Designing a minibinder against a cyanobacterial nucleotidyltransferase

A methionine, set in a helix between an aspartate and a leucine, is the landmark of this site. The target is a nucleotidyltransferase family protein from Cyanobacteriota, and the binder is a helical miniprotein of 93 residues. Every structure and every verdict on binding here comes from prediction, not measurement.

Target sequence: MEASAQSLAHRDKVLAQLSQLKRTLAEQYAVDQIGIFGSVARGNVHAESDIDVVVHMQPDMLKRACLKAELETIFGCPVDVVRYWDGMNPYLKRRIDLEAVYV

Starting binder: SKKKLKKKLKKLVKFLEKLKKGIEDEYGAEALSALLAFIDDALYAFKKDIKNIKDVEKIAKLIEFALKELAEKIKKSGVNSKYRKKVIDFMNQ

Structure prediction before any mutation:
């Protein structure tokens, strides 16, 4: 699937919204860094596509579940929240290292 | 109720370890990296909870949420439906 002007505009809107939320999310969820990866980050999606979000935070499944639910409310679409950590699956880690756009 | 929850968490960890190994053995570690990463992160988080249960109701809700999320991720990944069935069966016990 190729990047299009509409897909890139959607990506940029998601990034702008996430950037506006960054300080609040850092305080509420103890998130050190937050970004997107996957198809939205590559500019390869429609507006209702899942948003893959990467976070740097301590392991806390409850906080991550709450963050996921909050972001789904804000963006109006499904959101997957992936925690970046040294012991994570190395193939996903490599993909995030190559693709992620942090705010 | 903490004792009952701790026993369920230990069973959950064993279940997730077995599920991860089954998926890895069938598909390899590269093909399903996002699903396997979710399982690994969940394992790490739940092993931490076994050591220090602070809120029984919150952890019970988290288990339910994590299993529902796992079943959905398995469905979206297109792997053999037996793995999703194993999660659903665990949820129903």

Mutations are always in the binder, and each design is built on the running best and compared with it. The first running best is the starting binder, which the model cannot place on the target with confidence.

1. We begin with tyrosine 44 to aspartate, in the binder's second helix. Without a reliable starting pose, the tyrosine has no contacts to assign. This design is predicted to outperform the running best, and the mutation is carried forward. Asp44 forms a salt bridge with target Arg83 and lies against target Trp85. A short acidic side chain plausibly complements the arginine better than a bulky ring does.

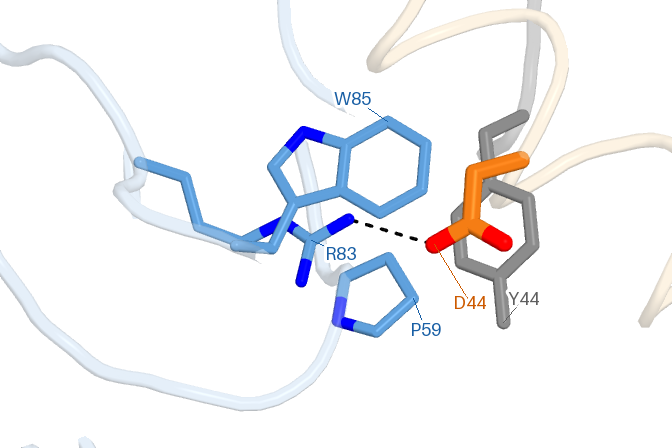
Tyrosine 44 to aspartate, with the old side chain in gray, the new one in orange, and target Pro59, Arg83 and Trp85 in blue. Here and below, any dashes link polar atoms that lie close in one sampled model; the discussion ignores those that don't recur across predictions.

2. Alanine 37 to glutamine changes a second-helix residue that only grazes target Asn89 and Leu92. Introduced into this binder, it severely impairs predicted binding and is dropped. The model no longer finds a dependable pose, which suggests that there is too little room here for a long side chain.

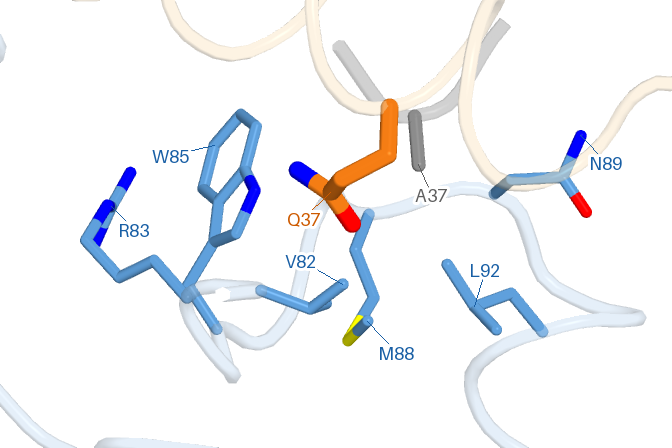
Alanine 37 to glutamine, with target Val82, Met88, Asn89 and Leu92 among the residues drawn.

3. Glutamate 30 to tyrosine comes with aspartate 44 to valine. The glutamate, in a loop, rests on target Tyr91, while the aspartate pairs with target Arg83 and touches Trp85. With both mutations, affinity is expected to fall sharply, and neither is kept. The binder's placement becomes uncertain. Valine cannot make the salt bridge, which is a reasonable explanation, but this design does not separate the two effects.

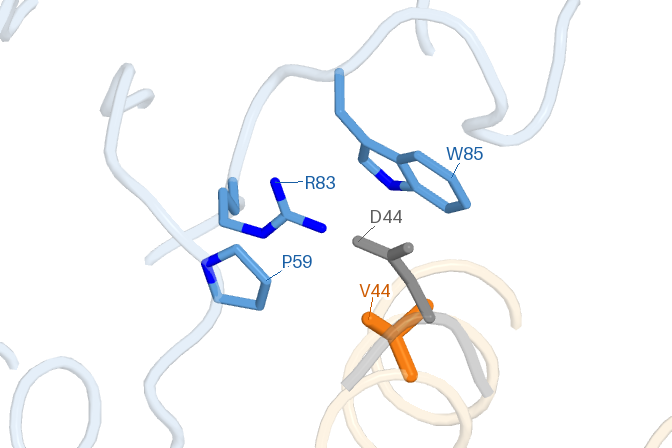
Aspartate 44 to valine, beside target Pro59, Arg83 and Trp85.

4. Lysine 10 to glutamate reverses a charge in the first helix, where the lysine has no lasting contact with the target. Per the model, recognition probably stays intact, and the running best is unchanged. The glutamate also stays clear of the target, although binder Ala45 now meets target Pro59. This charge probably lies too far from the interface to matter.

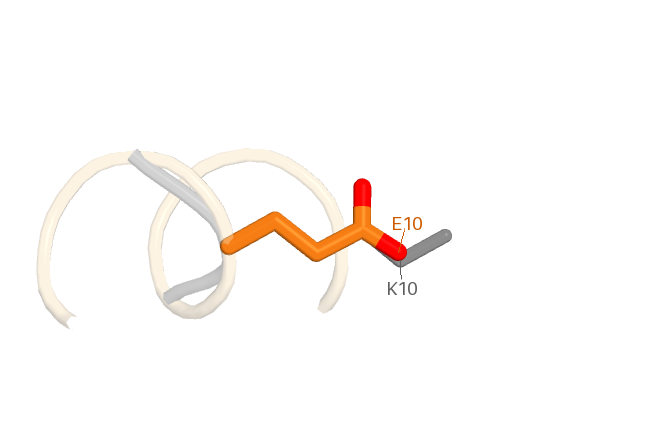
Lysine 10 to glutamate, with no target residue near enough to draw.

5. Lysine 48 to tyrosine replaces a second-helix side chain that leans on target Pro59. In this variant, computed recognition is about the same, so the lysine stays. Tyr48 finds no consistent partner on the target, which suggests that the contact with the proline contributes little in this design.

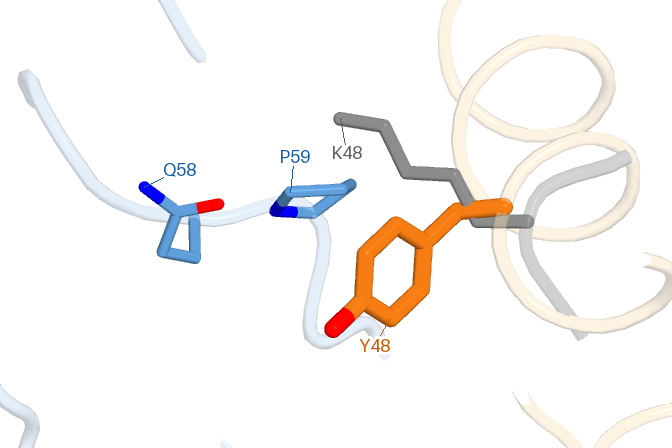
Lysine 48 to tyrosine, near target Gln58 and Pro59.

6. Alanine 37 to leucine is paired with aspartate 40 to threonine, about a turn along the second helix. The alanine brushes target Asn89 and Leu92, and the aspartate lightly touches target Trp85, Gly87, Met88 and Asn89. The pair is predicted to underperform the running best by a wide margin and is discarded. No trustworthy pose remains. Crowding at position 37 could be responsible, as could the exchange of an acid for threonine, a weak helix former.

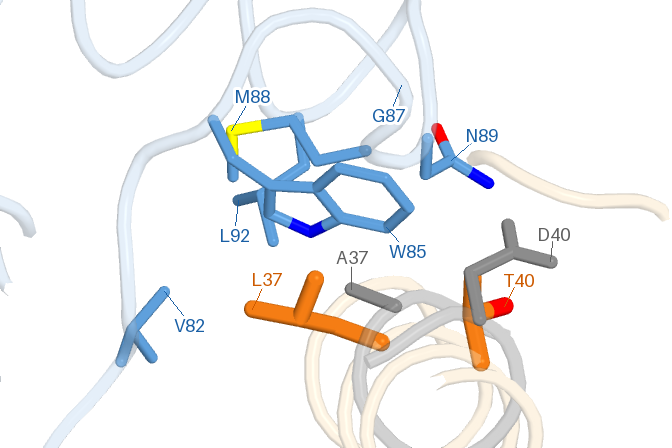
Alanine 37 to leucine and aspartate 40 to threonine, with target Val82, Trp85, Gly87, Met88, Asn89 and Leu92.

7. Leucine 36 to tyrosine alters a second-helix residue that just reaches target Asn89. In this binder it has essentially no effect on modelled binding, and the leucine is retained. Tyr36 makes the same glancing contact, while the backbone hydrogen bond between binder Ala29 and target Asn89 disappears. Position 36 seems to lie at the rim, where a ring fits but adds little.

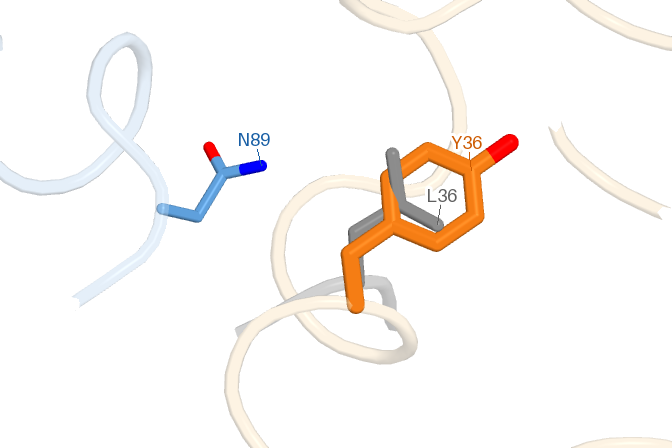
Leucine 36 to tyrosine, next to target Asn89.

8. Glutamate 30 to tyrosine now accompanies phenylalanine 65 to tyrosine, in the third helix. The glutamate lies against target Tyr91 and the phenylalanine against target Ala65. With these mutations, predicted affinity decreases, and the running best stands. Both tyrosines keep the old contacts, Tyr65 also reaches target Met61, and binder Ser33 meets target Tyr91. The contacts do not explain the loss, and neither mutation can be singled out.

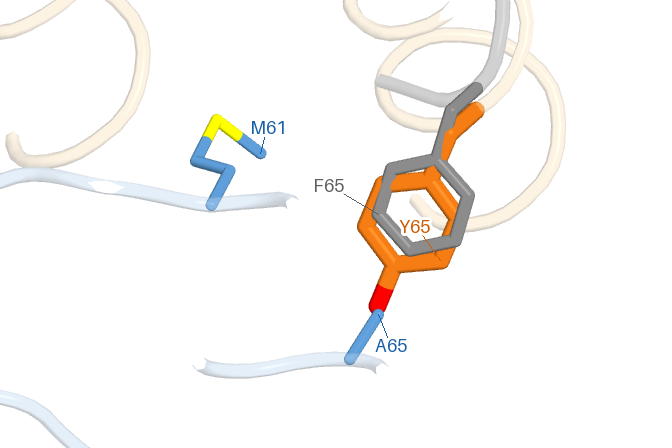
Phenylalanine 65 to tyrosine, with target Met61 and Ala65.

9. Lysine 61 to isoleucine changes a residue of the binder's third helix that has no stable contact with the target at this stage. According to the model, recognition is probably unaffected, and the mutation is not adopted. The isoleucine makes no regular contact either. Extra hydrophobic surface presumably earns nothing unless the target covers it.

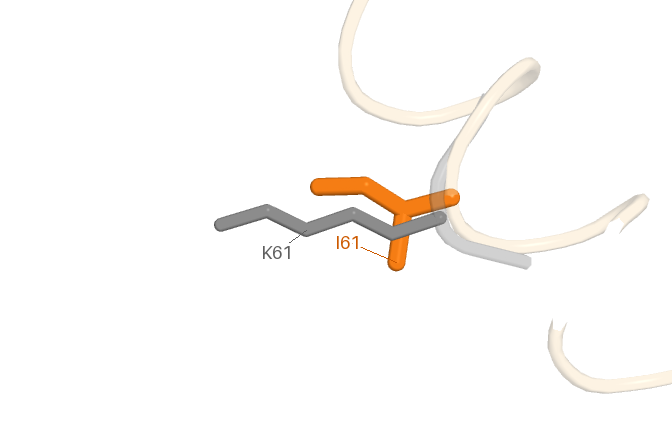
Lysine 61 to isoleucine, with no target residue close enough to appear.

10. Phenylalanine 46 to tryptophan, in the second helix, is combined with lysine 58 to tyrosine, in the third. The phenylalanine skims target Met61, and the lysine rests on target Leu62. In this variant, predicted recognition is far better, and both mutations enter the running best. Trp46 settles against target Met61, and Tyr58 against target Leu62. Binder Asp44 and Ala45 gain contact with target Pro59, although binder Asp41 loses its salbridge to target Arg64 and binder Glu69 approaches the like-charged target Asp80. The larger rings probably cover the target's hydrophobic methionine and leucine more fully, but the credit belongs to the pair.

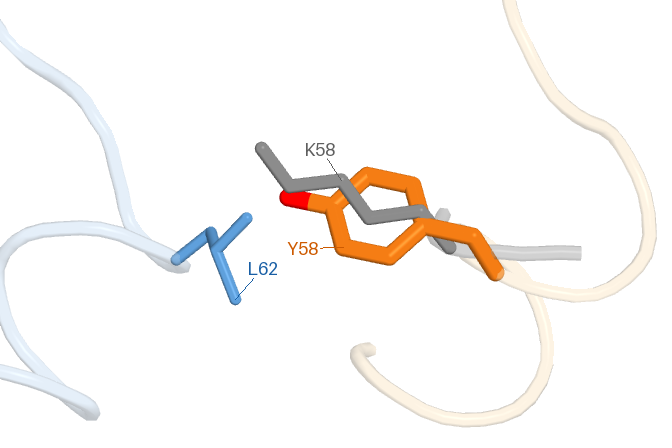
Lysine 58 to tyrosine beside target Leu62, with the old binder laid onto the new pose.

11. Aspartate 44 to histidine comes with alanine 45 to glutamate. The aspartate pairs with target Arg83 and touches Pro59 and Trp85, while the alanine sits against target Pro59 and Met61. This design is computed to underperform the running best and is set aside. His44 hydrogen-bonds to Arg83 and still meets Trp85, and Glu45 touches target Pro59 and Asp60 and hydrogen-bonds to the backbone of Met61. Elsewhere contacts are traded: binder Asp41 regains target Arg64, for example, but binder Phe38, Trp46 and Lys48 lose their packing on target Arg64, Met61 and Pro59, respectively. A larger, acidic residue beside Asp60 may disturb the fit, though the histidine could also contribute.

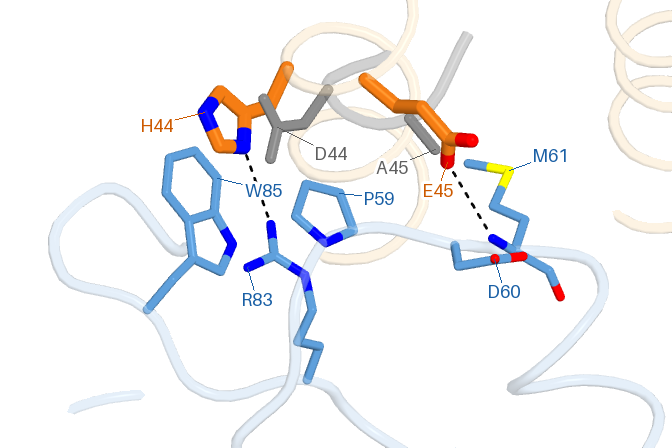
Aspartate 44 to histidine and alanine 45 to glutamate, with target Pro59, Asp60, Met61, Arg83 and Trp85.

12. Lysine 48 to tryptophan returns to the side chain that lies along target Pro59. When introduced here, it impairs predicted binding, so the lysine remains. Trp48 holds no persistent contact with the target, and binder Lys73 is no longer close to the like-charged target Arg64. Tyrosine gave up the same proline contact without penalty in an earlier background, so that loss alone is an incomplete explanation.

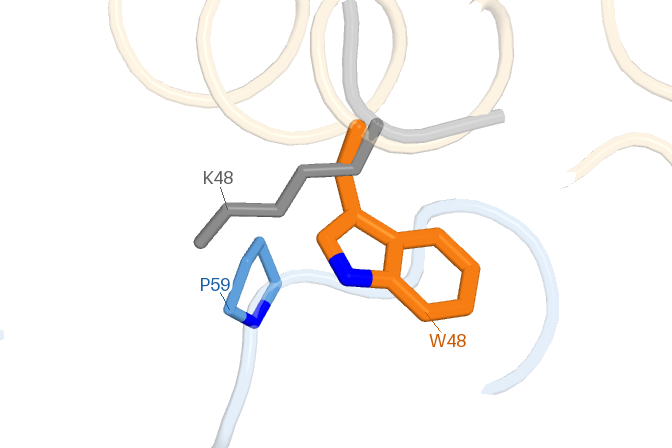
Lysine 48 to tryptophan, near target Pro59.

13. Lysine 73 to arginine exchanges one basic residue for another in the third helix. The lysine forms a salt bridge with target Asp80, close to the positive charge of target Arg64. With this mutation, affinity is expected to drop steeply, and it is rejected. Arg73 keeps the bridge, but binder Glu69 loses its own to Arg64, and binder Ser33 and Lys48 part from target Leu92 and Pro59. Contacts gained, including binder Asp41 with Arg64, apparently do not compensate. The broader guanidinium group may upset a closely spaced network of charges.

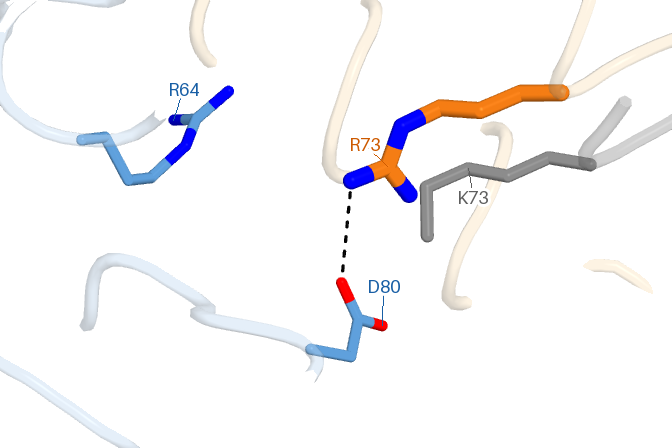
Lysine 73 to arginine, with target Arg64 and Asp80.

14. Aspartate 44 to asparagine removes the charge from the residue that pairs with target Arg83 and touches Pro59 and Trp85. Per the model, recognition is probably preserved, and the running best keeps its aspartate. Asn44 retains the packing and hydrogen-bonds to Arg83, while binder Lys48 leaves Pro59. This refines our reading of the first design: a compact polar partner for the arginine seems sufficient, even without a charge.

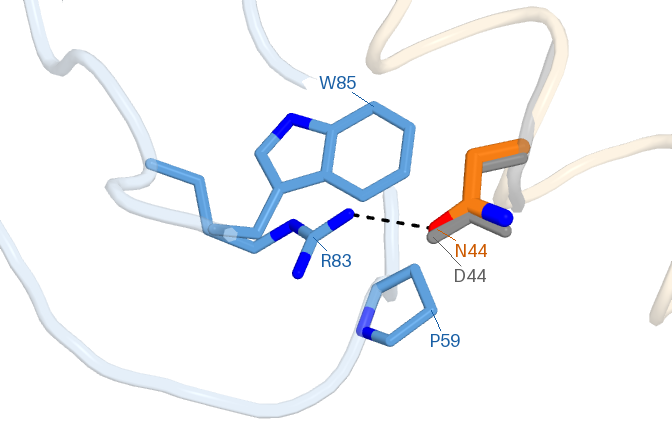
Aspartate 44 to asparagine, among target Pro59, Arg83 and Trp85.

15. Glutamate 30 to arginine reverses the charge of the loop residue resting on target Tyr91. In the arginine variant, modelled recognition is much the same, and the glutamate stays. Arg30 lies against the same ring. The contact probably uses the aliphatic stem that both side chains share, so the sign of the charge matters little.

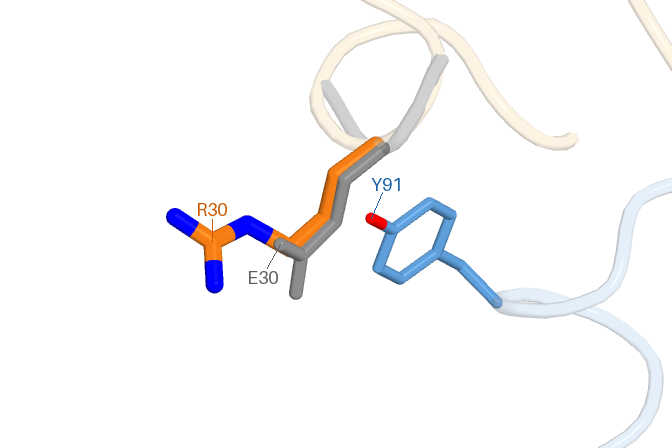
Glutamate 30 to arginine, beside target Tyr91.

16. Leucine 36 to phenylalanine is joined by aspartate 41 to asparagine, both in the second helix. The leucine grazes target Asn89, and the aspartate lies against target Arg83 in a salt bridge. The design is predicted to fall far short of the running best and is not kept. The model cannot settle on a pose. Since position 36 accepted tyrosine, the lost charge at 41 is the likelier cause, although neither mutation is tested alone.

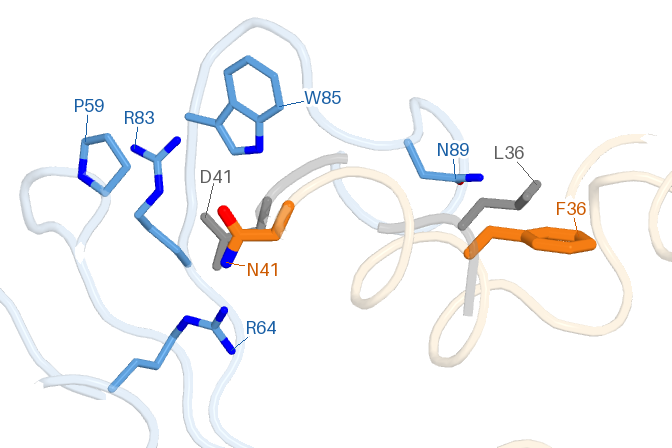
Aspartate 41 to asparagine and leucine 36 to phenylalanine, with target Pro59, Arg64, Arg83, Trp85 and Asn89.

17. Leucine 62 to serine shortens a side chain in the binder's third helix that contacts target Met61 and Leu62. Introduced into this binder, it greatly improves predicted binding and joins the running best. Ser62 still touches both residues. Binder Asp41 now reaches target Met61, and binder Tyr58 lies against target Asp60 and hydrogen-bonds to it. Binder Phe65 leaves target Ala65, and binder Lys73 is no longer near target Arg64. A smaller residue plausibly lets the helices seat more closely around the methionine.

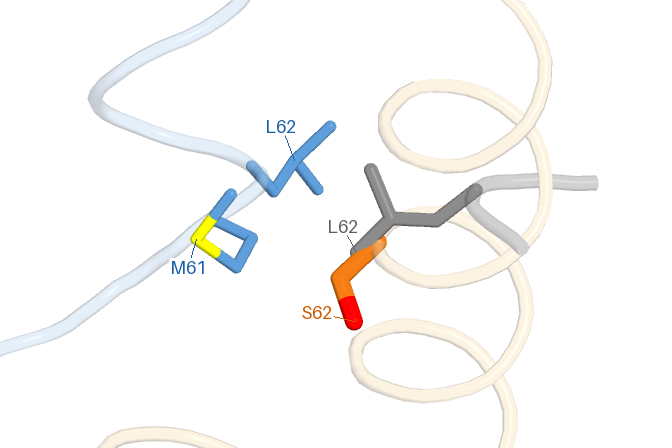
Binder leucine 62 to serine, facing target Met61 and Leu62.

18. Alanine 37 to leucine is now made alone, where the alanine still brushes target Asn89 and Leu92. With this mutation, computed affinity decreases, and the alanine is kept. Leu37 presses against target Val82, Met88 and Leu92. However, binder Ala29 loses its backbone hydrogen bond with target Asn89 and its contact with Tyr91, and binder Ser33 leaves Leu92. The leucine seems to prop this end of the interface open, consistent with both earlier enlargements of position 37.

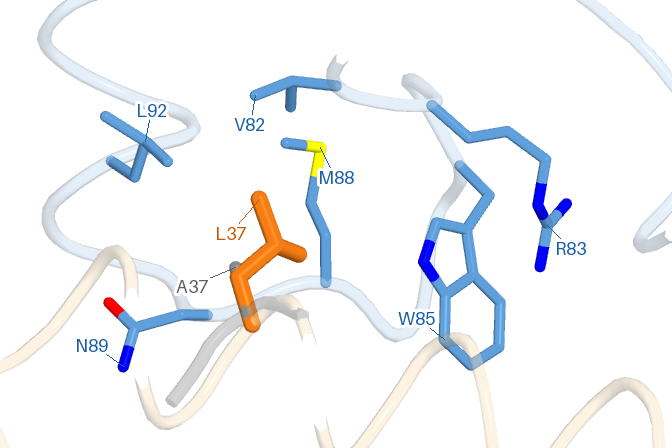
Alanine 37 to leucine, with target Val82, Arg83, Trp85, Met88, Asn89 and Leu92.

The best design overall is design 17, which combines tyrosine 44 to aspartate, phenylalanine 46 to tryptophan, lysine 58 to tyrosine and leucine 62 to serine. Its predicted binding is far better than that of the starting binder, and its interface is modelled with confidence.

Final binder: SKKKLKKKLKKLVKFLEKLKKGIEDEYGAEALSALLAFIDDALDAWKKDIKNIKDVEYIAKSIEFALKELAEKIKKSGVNSKYRKKVIDFMNQ

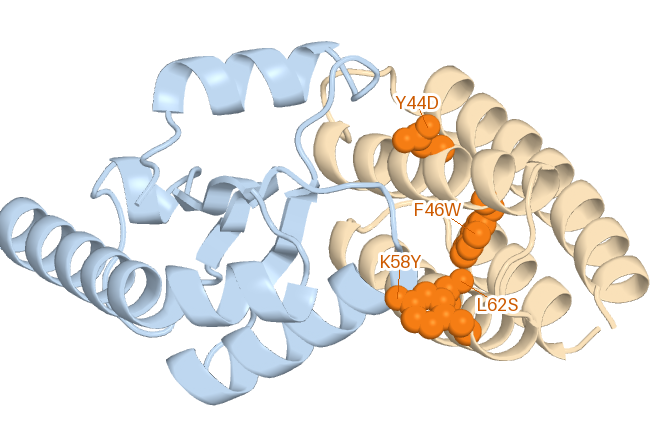
The final complex, with the target in pale blue, the binder in pale orange, and the side chains that differ from the start as orange spheres.

What does this target want from a binder? The predictions favor a close fit around target Met61 and Leu62, built from both large and small side chains. Binder Phe38, Trp46, Tyr58 and Phe65 supply aromatic rings, with Trp46 and Tyr58 supported only as a pair, while Ala42, Ser62 and Ala66 lie against the methionine. At binder position 62, small serine is strongly preferred to leucine.

Around this hydrophobic center, the predictions favor matched polar partners. Target Arg83 is met by binder Asp41, whose charge is probably worth keeping, and by a compact polar residue at 44, either aspartate or asparagine. Binder Glu69, Lys73 and Lys76 pair with target Arg64, Asp80 and Asp50, respectively. Binder positions 10, 30, 36 and 61 each tolerate the mutation tested alone there, without predicted gain.

The predictions argue against enlarging binder Ala37, against tryptophan at 48 or tyrosine at 44, and strongly against arginine at 73. Neither a conserved charge nor an added local contact is enough by itself, since the designs they favor also keep the rest of the interface seated.